Target, a minor tail protein from Caudoviricetes (possibly a single domain): MSDTRKLGTIVTETPVTIEDVNSSRLELKVGGKIIAVAEKDTWRDDGNWTVSPTAITYVNGFIVVSESEAEDALEDLGLLYMSLKRGEL

Starting nanobody (VHH): QVQLVESGGGLVQAGGSLRLSCAASGFTFSRNMMAWYRQAPGKQRELVAAIAPIIGTYYADFVKGRFTISRGNAKNTVYLQMNSLSVEDTAVYYCATATYTSSGGVVYYWGQGTQVTVSS

Backbone model:
């Protein structure tokens, strides 16, 4: 079943997921492989999250100030990673 | 309905500059990653640059500081400033965005493209 849309759309079948592992850790996975993680700083209790690319060498780790921003950051990293994989299309 | 309309392409002499624009509609522009791809004859379409709300900007290695992606959220427009152009930059340039599907996949949207031709 093809789900192609107008204006040059392409749909991938490789799953991109953000897994809520626990209250302090989110994992970005592509095809089951961890591409980046977000971890809440439990020691300082400041609400900050560290986003750490684990298989994305062209992006350095950084800090965001909420779980919502961590999720958004992981979503962006997933799209960027898939965009590099889909550049040949 | 997503619409992306590229403009600003043309013929330019090597070493010259061009500024591409992409007018976007049909989605929440300020929250989405925007990108430029290019495709030269006989080659695969390749990512040139991307800009996203949280992670910022990305540039392919071949850009080597010559291009700058930017966005004007008030005008729903993404730009690509291209400097120090060479014949190897000749291609159709596409503005693009991507979103996740409900099934966890990714759907990409491209405009019709704008031709950039660099003469020696």
């Amino acid at each position: 079943m093809s789900d192609t849309r107008k204006l040059g759309t392409i749909v991938t079948e490789t799953p991109v997921t953000i897994e809520d592992v626990n209250s302090s850790r989110l994992e970005l996975k592509v095809g089951g492989k961890i591409i980046a993680v977000a971890e809440k700083d439990t020691w300082r209790d400041d609400g900050n999250w560290t986003v750490s690319p684990t298989a994305i060498t062209y992006v350095n780790g950084f800090i965001v100030v909420s779980e919502s921003e961590a999720e958004d950051a992981l979503e962006d990293l997933g799209l960027l990673y898939m965009s590099l994989k889909r550049g040949e299309l | 309905q997503v619409q992306l309309v590229e403009s600003g392409g043309g013929l330019v002499q090597a070493g010259g500059s061009l500024r591409l624009s992409c007018a976007a509609s049909g989605f929440t522009f300020s929250r989405n990653m925007m990108a430029w791809y290019r495709q030269a004859p006989g080659k695969q379409r390749e990512l040139v640059a991307a800009i996203a709300p949280i992670i910022g900007t990305y540039y392919a290695d071949f850009v080597k500081g010559r291009f700058t992606i930017s966005r004007g959220n008030a005008k729903n427009t993404v730009y690509l400033q291209m400097n120090s152009l060479s014949v190897e930059d000749t291609a159709v340039y596409y503005c693009a965005t991507a979103t996740y599907t409900s099934s966890g996949g990714v759907v990409y949207y491209w405009g019709q493209g704008t031709q950039v031709t660099v003469s020696s």

The site combines a helical stretch of the target, roughly E69 to L84, with strand and loop residues from G8 to V16. The binder's CDR2 lies against the helical face, while CDR3 pairs with the backbone of target I10, T12 and V16. Numbering is sequential along each chain, and mutations are always in the binder. All structures and outcomes here are model predictions, untested by experiment.

## Variant 1: T99S+Y100I

In CDR3, T99 grazes target L79, while Y100 rests on target V16, E75, G78 and L79 and hydrogen-bonds to the helix backbone. For this variant, we'd expect binding on par with the starting design's. I100 keeps most of the packing without the hydrogen bonds, which suggests they are dispensable. The start remains the parent.

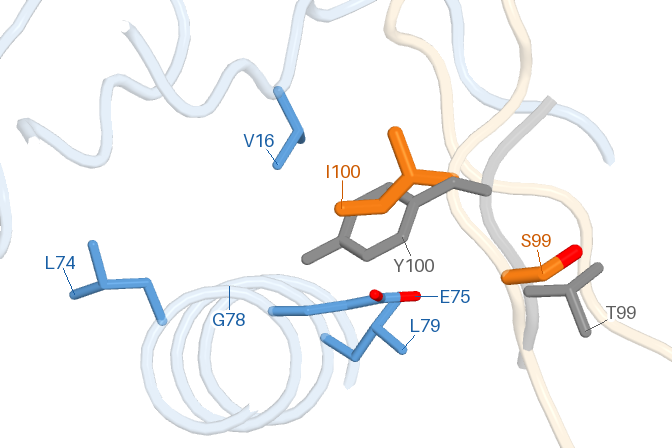
T99S+Y100I beside target V16, E75 and L79, with old side chains gray, new ones orange and target residues blue. The close-ups each come from a single predicted structure, whose polar contacts are dashed; the discussion ignores those that don't recur across predictions.

## Variant 2: A50S+Y100L

A50 in CDR2 only brushes target L80, and Y100 lies between target V16 and the helix. Think of A50S+Y100L as a predicted upgrade to binding, and the new parent. S50 stays peripheral, L100 meets target V16, E75 and L79, and binder V106 gains target V16. Leucine may fit better, though isoleucine makes similar contacts and this pair cannot assign credit.

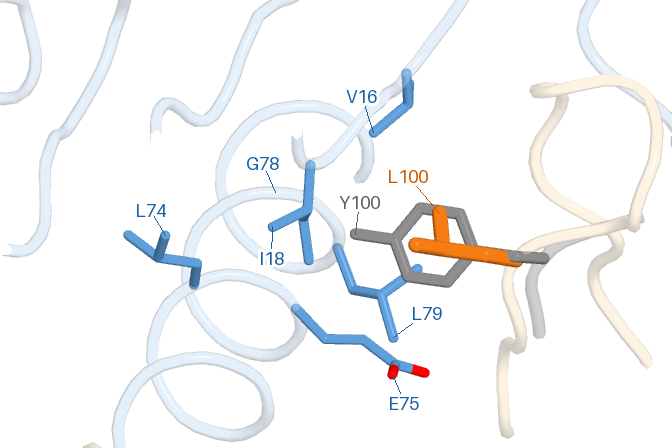
Y100L among target V16, E75 and L79.

## Variant 3: L100Y+Y108L

L100 touches target V16, E75 and L79. Y108, also in CDR3, bonds to the backbone of target I10 and S83 and leans on T12 and L89. According to the structural model, the pair leaves binding essentially unaffected, so the parent stays. Y100 regains its helix hydrogen bonds, and L108 keeps only the bond to target I10, perhaps the essential contact there.

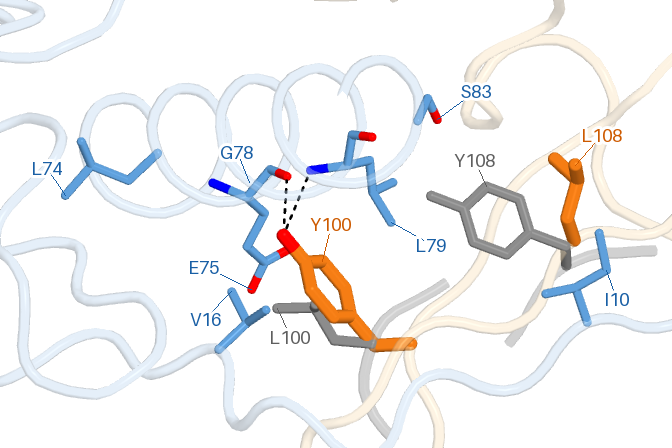
L100Y+Y108L with target I10, V16, E75 and S83.

## Variant 4: M33L+L100N

M33 in CDR1 sits on target L79 and L80, and L100 on target V16, E75 and L79. Basically, M33L+L100N leaves predicted binding where it is, and is not kept. L33 preserves methionine's contacts, while N100 hardly reaches the target. A new salt bridge from binder R31 to target E75 may offset that loss.

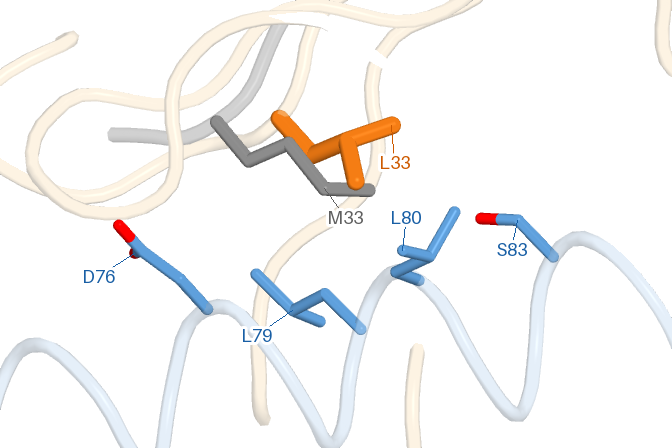
M33L against target L79 and L80.

## Variant 5: G105Q

G105 in CDR3 makes only glancing contact with target T12 and T14. For G105Q, we'd expect stronger binding than the parent's, and it is carried forward. Q105 and binder V107 both settle against target V11, and binder V106 against target T12. The added side chain probably reinforces the backbone pairing with packing.

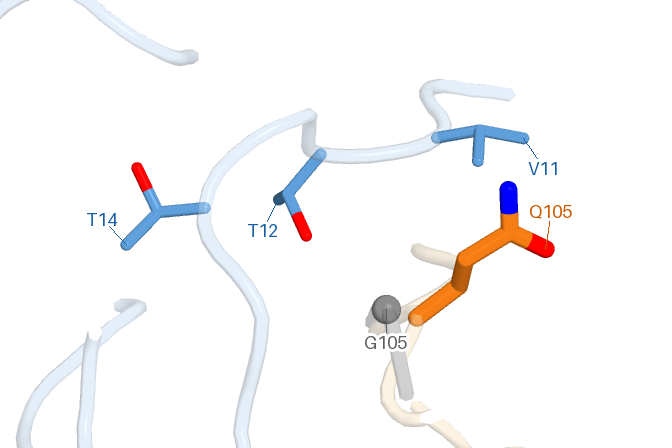
G105Q near target V11, T12 and T14.

## Variant 6: Y58N

Binder Y58 in CDR2 lies against the target's own Y58, L80 and L84. Think of Y58N as a downgrade to modelled binding. Asparagine reaches only target L80, and is probably too short and polar to cover this hydrophobic patch.

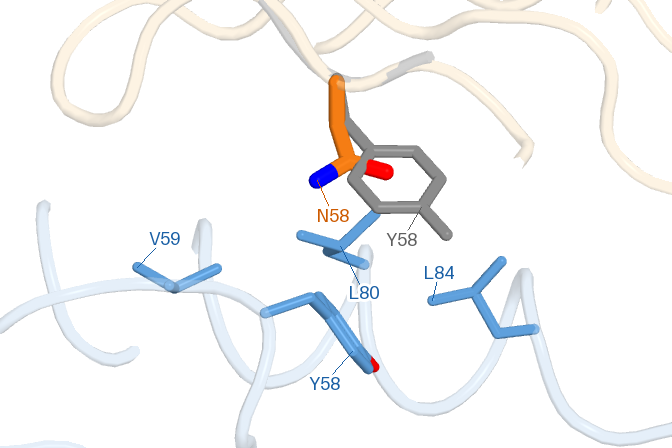
Binder Y58N facing target Y58, L80 and L84.

## Variant 7: I55K+Y108Q

I55 in CDR2 nestles among target F62, D76, L77 and L80, while Y108 hydrogen-bonds to target I10, L79 and S83. According to the structural model, the pair sharply decreases binding. The binder cannot be placed reliably, so its new contacts are unknown. Burying a charge in isoleucine's greasy pocket is a plausible cause, but Y108Q may contribute.

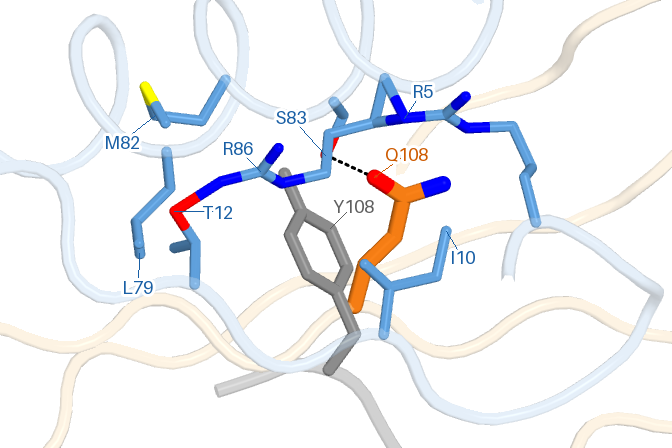
Y108Q with target I10, T12, L79 and S83.

## Variant 8: L100Y

In the current parent, L100 touches target V16 and E75. Basically, L100Y pushes predicted binding downward. Tyrosine restores the helix hydrogen bonds, but binder V106 loses its packing on target T12 and V16. The ring may disturb the neighboring fit, and in this background the single mutation favors leucine.

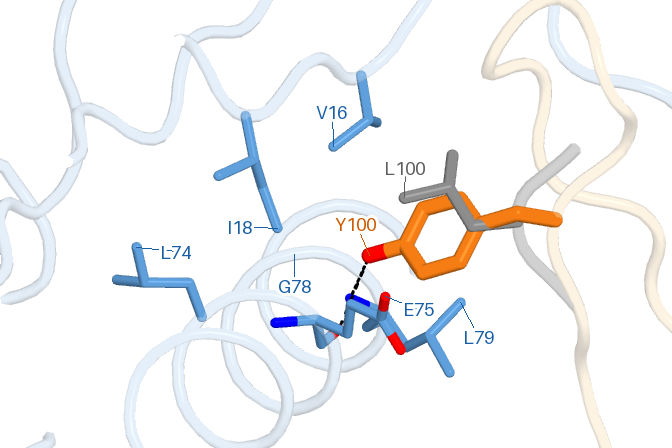
L100Y among target V16, E75 and L79.

## Variant 9: Y58A

The ring of binder Y58 spans target Y58, L80 and L84. For Y58A, we'd expect binding to be much weaker than the parent's. Alanine retains only target L80, as asparagine does, and its smaller size presumably leaves more of the patch bare.

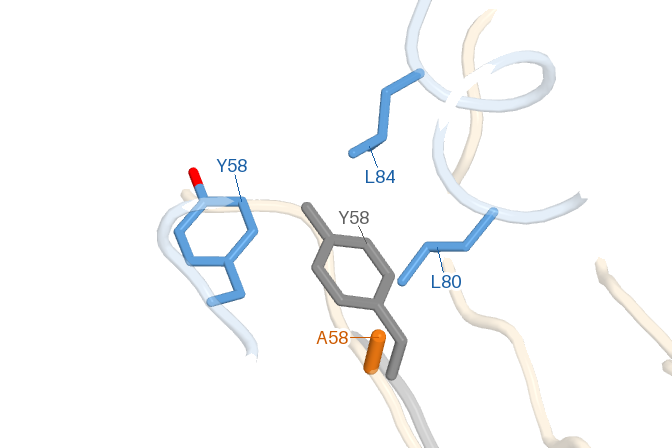
Binder Y58A opposite target Y58, L80 and L84.

## Variant 10: Y108S

Y108 pairs with the backbone of target I10, bonds to L79 and S83, and touches T12 and L89. Think of Y108S as a predicted downgrade. S108 pairs with target T9 instead, and binder V106 loses its backbone pairing with target T12. A larger side chain may help keep CDR3 aligned with the target strand.

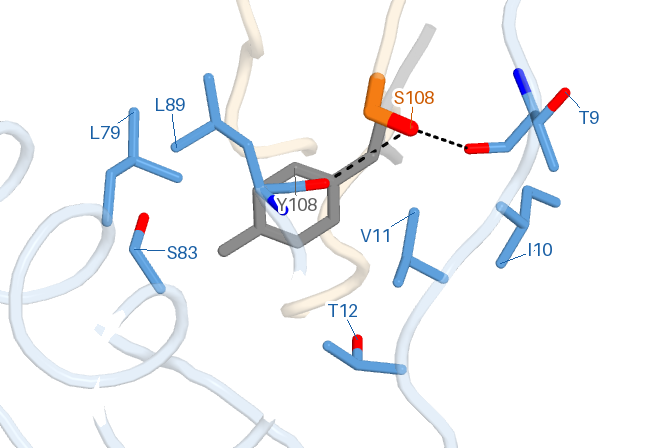
Y108S beside target T9, I10, S83 and L89.

## Variant 11: S50A+A52F

In CDR2, S50 skims target L80 and A52 touches target D76. According to the structural model, S50A+A52F increases binding, and it becomes the parent. A50 has no steady contact, whereas F52 extends across target D76, L79 and L80. Covering those leucines with a ring is the likely gain, although A52F is not tested alone.

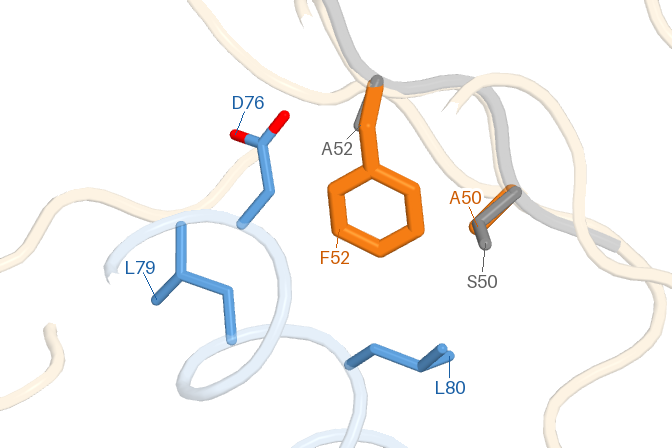
S50A+A52F over target D76, L79 and L80.

## Variant 12: F52N+V106S

F52 covers target D76, L79 and L80. V106 in CDR3 bonds through its backbone to target T12 and touches T12, V16 and L79. Basically, the pair pushes computed binding downward. N52 keeps only target D76, and S106 trades its packing for another hydrogen bond to target T12. Lost hydrophobic contact at either position could be responsible.

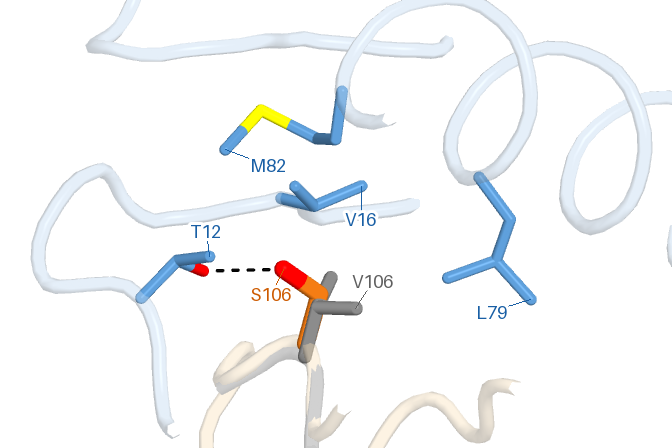
V106S near target T12, V16 and L79.

## Variant 13: F52H+Y58F

Binder F52 and Y58 share target L80, with the former also on target D76 and L79 and the latter on target Y58 and L84. For this variant, we'd expect far weaker binding than the parent's. H52 hydrogen-bonds to target D76 but leaves the leucines, and F58 shifts to target V59 and L80. Binder I54 also loses helix contacts. CDR2 seems to sit differently, so the missing tyrosine hydroxyl cannot be singled out.

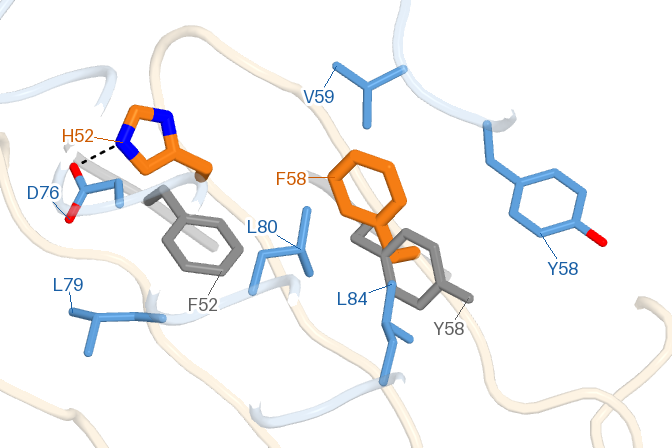
F52H+Y58F with target Y58, V59, D76 and L80.

## Variant 14: I54Y+Y108I

I54 in CDR2 lies along target E69, D72, A73 and D76, while Y108 links target I10 with L79 and S83. Think of I54Y+Y108I as an expected downgrade to binding. Y54 gains a hydrogen bond to target E69 but packs less widely. I108 pairs with target T9, as serine does, so a slipped strand may again contribute.

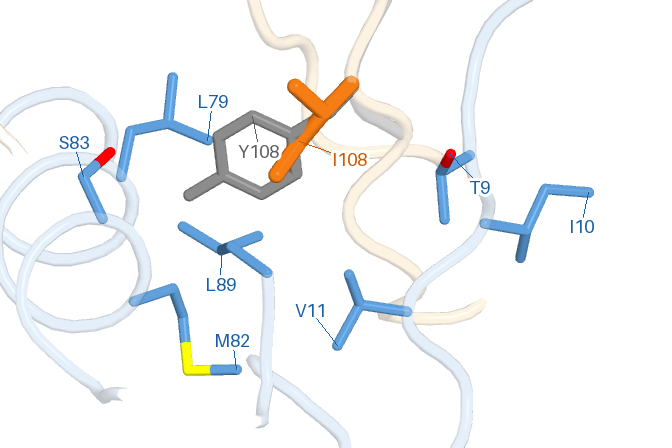
Y108I beside target T9, I10 and L89.

## Variant 15: Y108H

Besides its hydrogen bonds, Y108 presses against target T12, S83 and L89. According to the structural model, Y108H leaves binding about unchanged, and the parent stays. Histidine keeps the pairing with target I10 and the packing on S83 and L89. Tyrosine's hydrogen bonds to the helix therefore look optional.

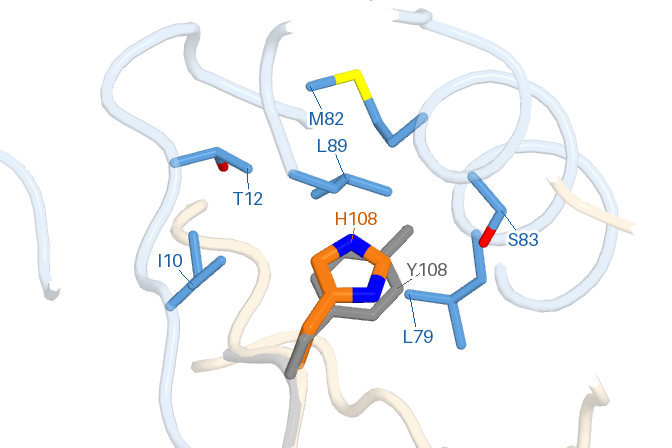
Y108H near target I10, S83 and L89.

## Variant 16: V106I+Y108L

V106 and Y108 pair with the backbone of target T12 and I10, respectively. Basically, V106I+Y108L moves predicted binding neither way, and is not kept. Both pairings survive. I106 adds target M82, which may compensate for L108 giving up target S83 and L89.

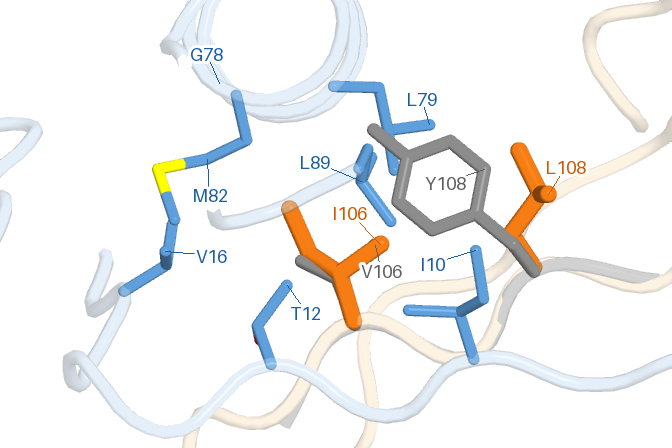
V106I+Y108L with target I10, T12, M82 and L89.

## Variant 17: Y58L

Binder Y58 still covers target Y58, L80 and L84. For Y58L, we'd expect much weaker binding than the parent's. Leucine holds only target L80. Hydrophobicity alone is apparently not enough, and the patch seems to need tyrosine's reach and shape.

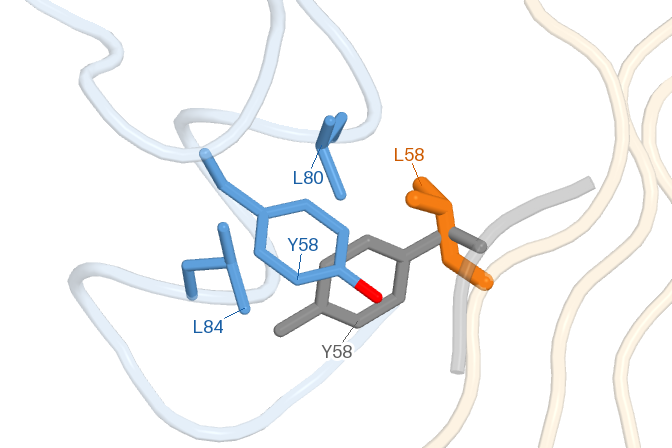
Binder Y58L facing target Y58, L80 and L84.

## Variant 18: L100R+V106Q

L100 touches target V16 and E75, and V106 sits among target T12, V16 and L79. Think of L100R+V106Q as a downgrade to modelled binding. R100 forms a salt bridge with target E75 but leaves V16, and Q106 keeps its packing but loses backbone pairing with target T12. The charge pair apparently does not repay those losses.

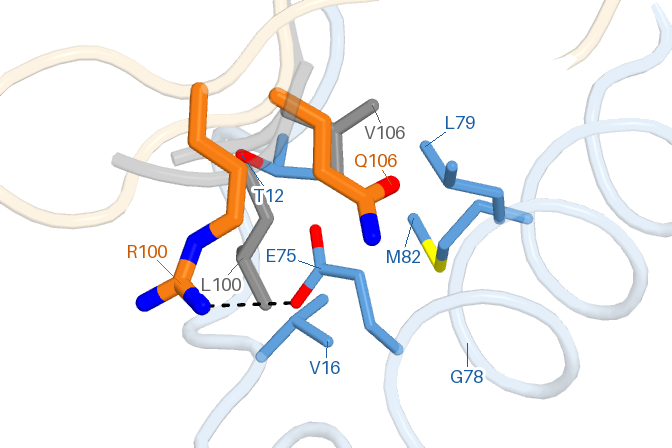
L100R+V106Q near target T12, V16 and E75.

## The resulting design

The best design is variant 11, which carries A52F+Y100L+G105Q relative to the start: QVQLVESGGGLVQAGGSLRLSCAASGFTFSRNMMAWYRQAPGKQRELVAAIFPIIGTYYADFVKGRFTISRGNAKNTVYLQMNSLSVEDTAVYYCATATLTSSGQVVYYWGQGTQVTVSS

It is predicted to bind far better than the start, and its interface is modelled with confidence.

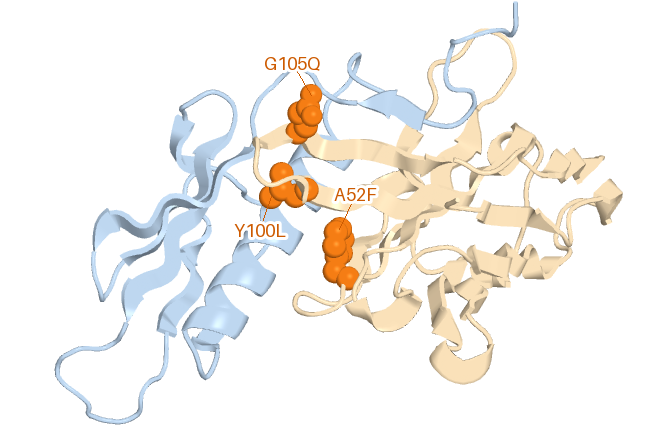
The final complex, with the target pale blue, the binder pale orange and side chains that differ from the start as orange spheres.

## What this target wants

The predictions favor broad hydrophobic cover of target L79, L80 and L84 by CDR2. Binder Y58 is the clearest requirement, since every variant replacing it fares worse. F52, I54 and I55 are also preferred, though that evidence comes from paired mutations.

In CDR3, they favor intact backbone pairing with target I10 and T12, supported by binder L100, Q105 and valine or isoleucine at 106. Binder position 108 accepts tyrosine, histidine or, in the pairs tried, leucine, all of which preserve the strand alignment.

They argue against shrinking binder Y58, putting polar or charged side chains at binder 52, 55 or 106, and giving up packing or strand pairing for an extra hydrogen bond or salt bridge.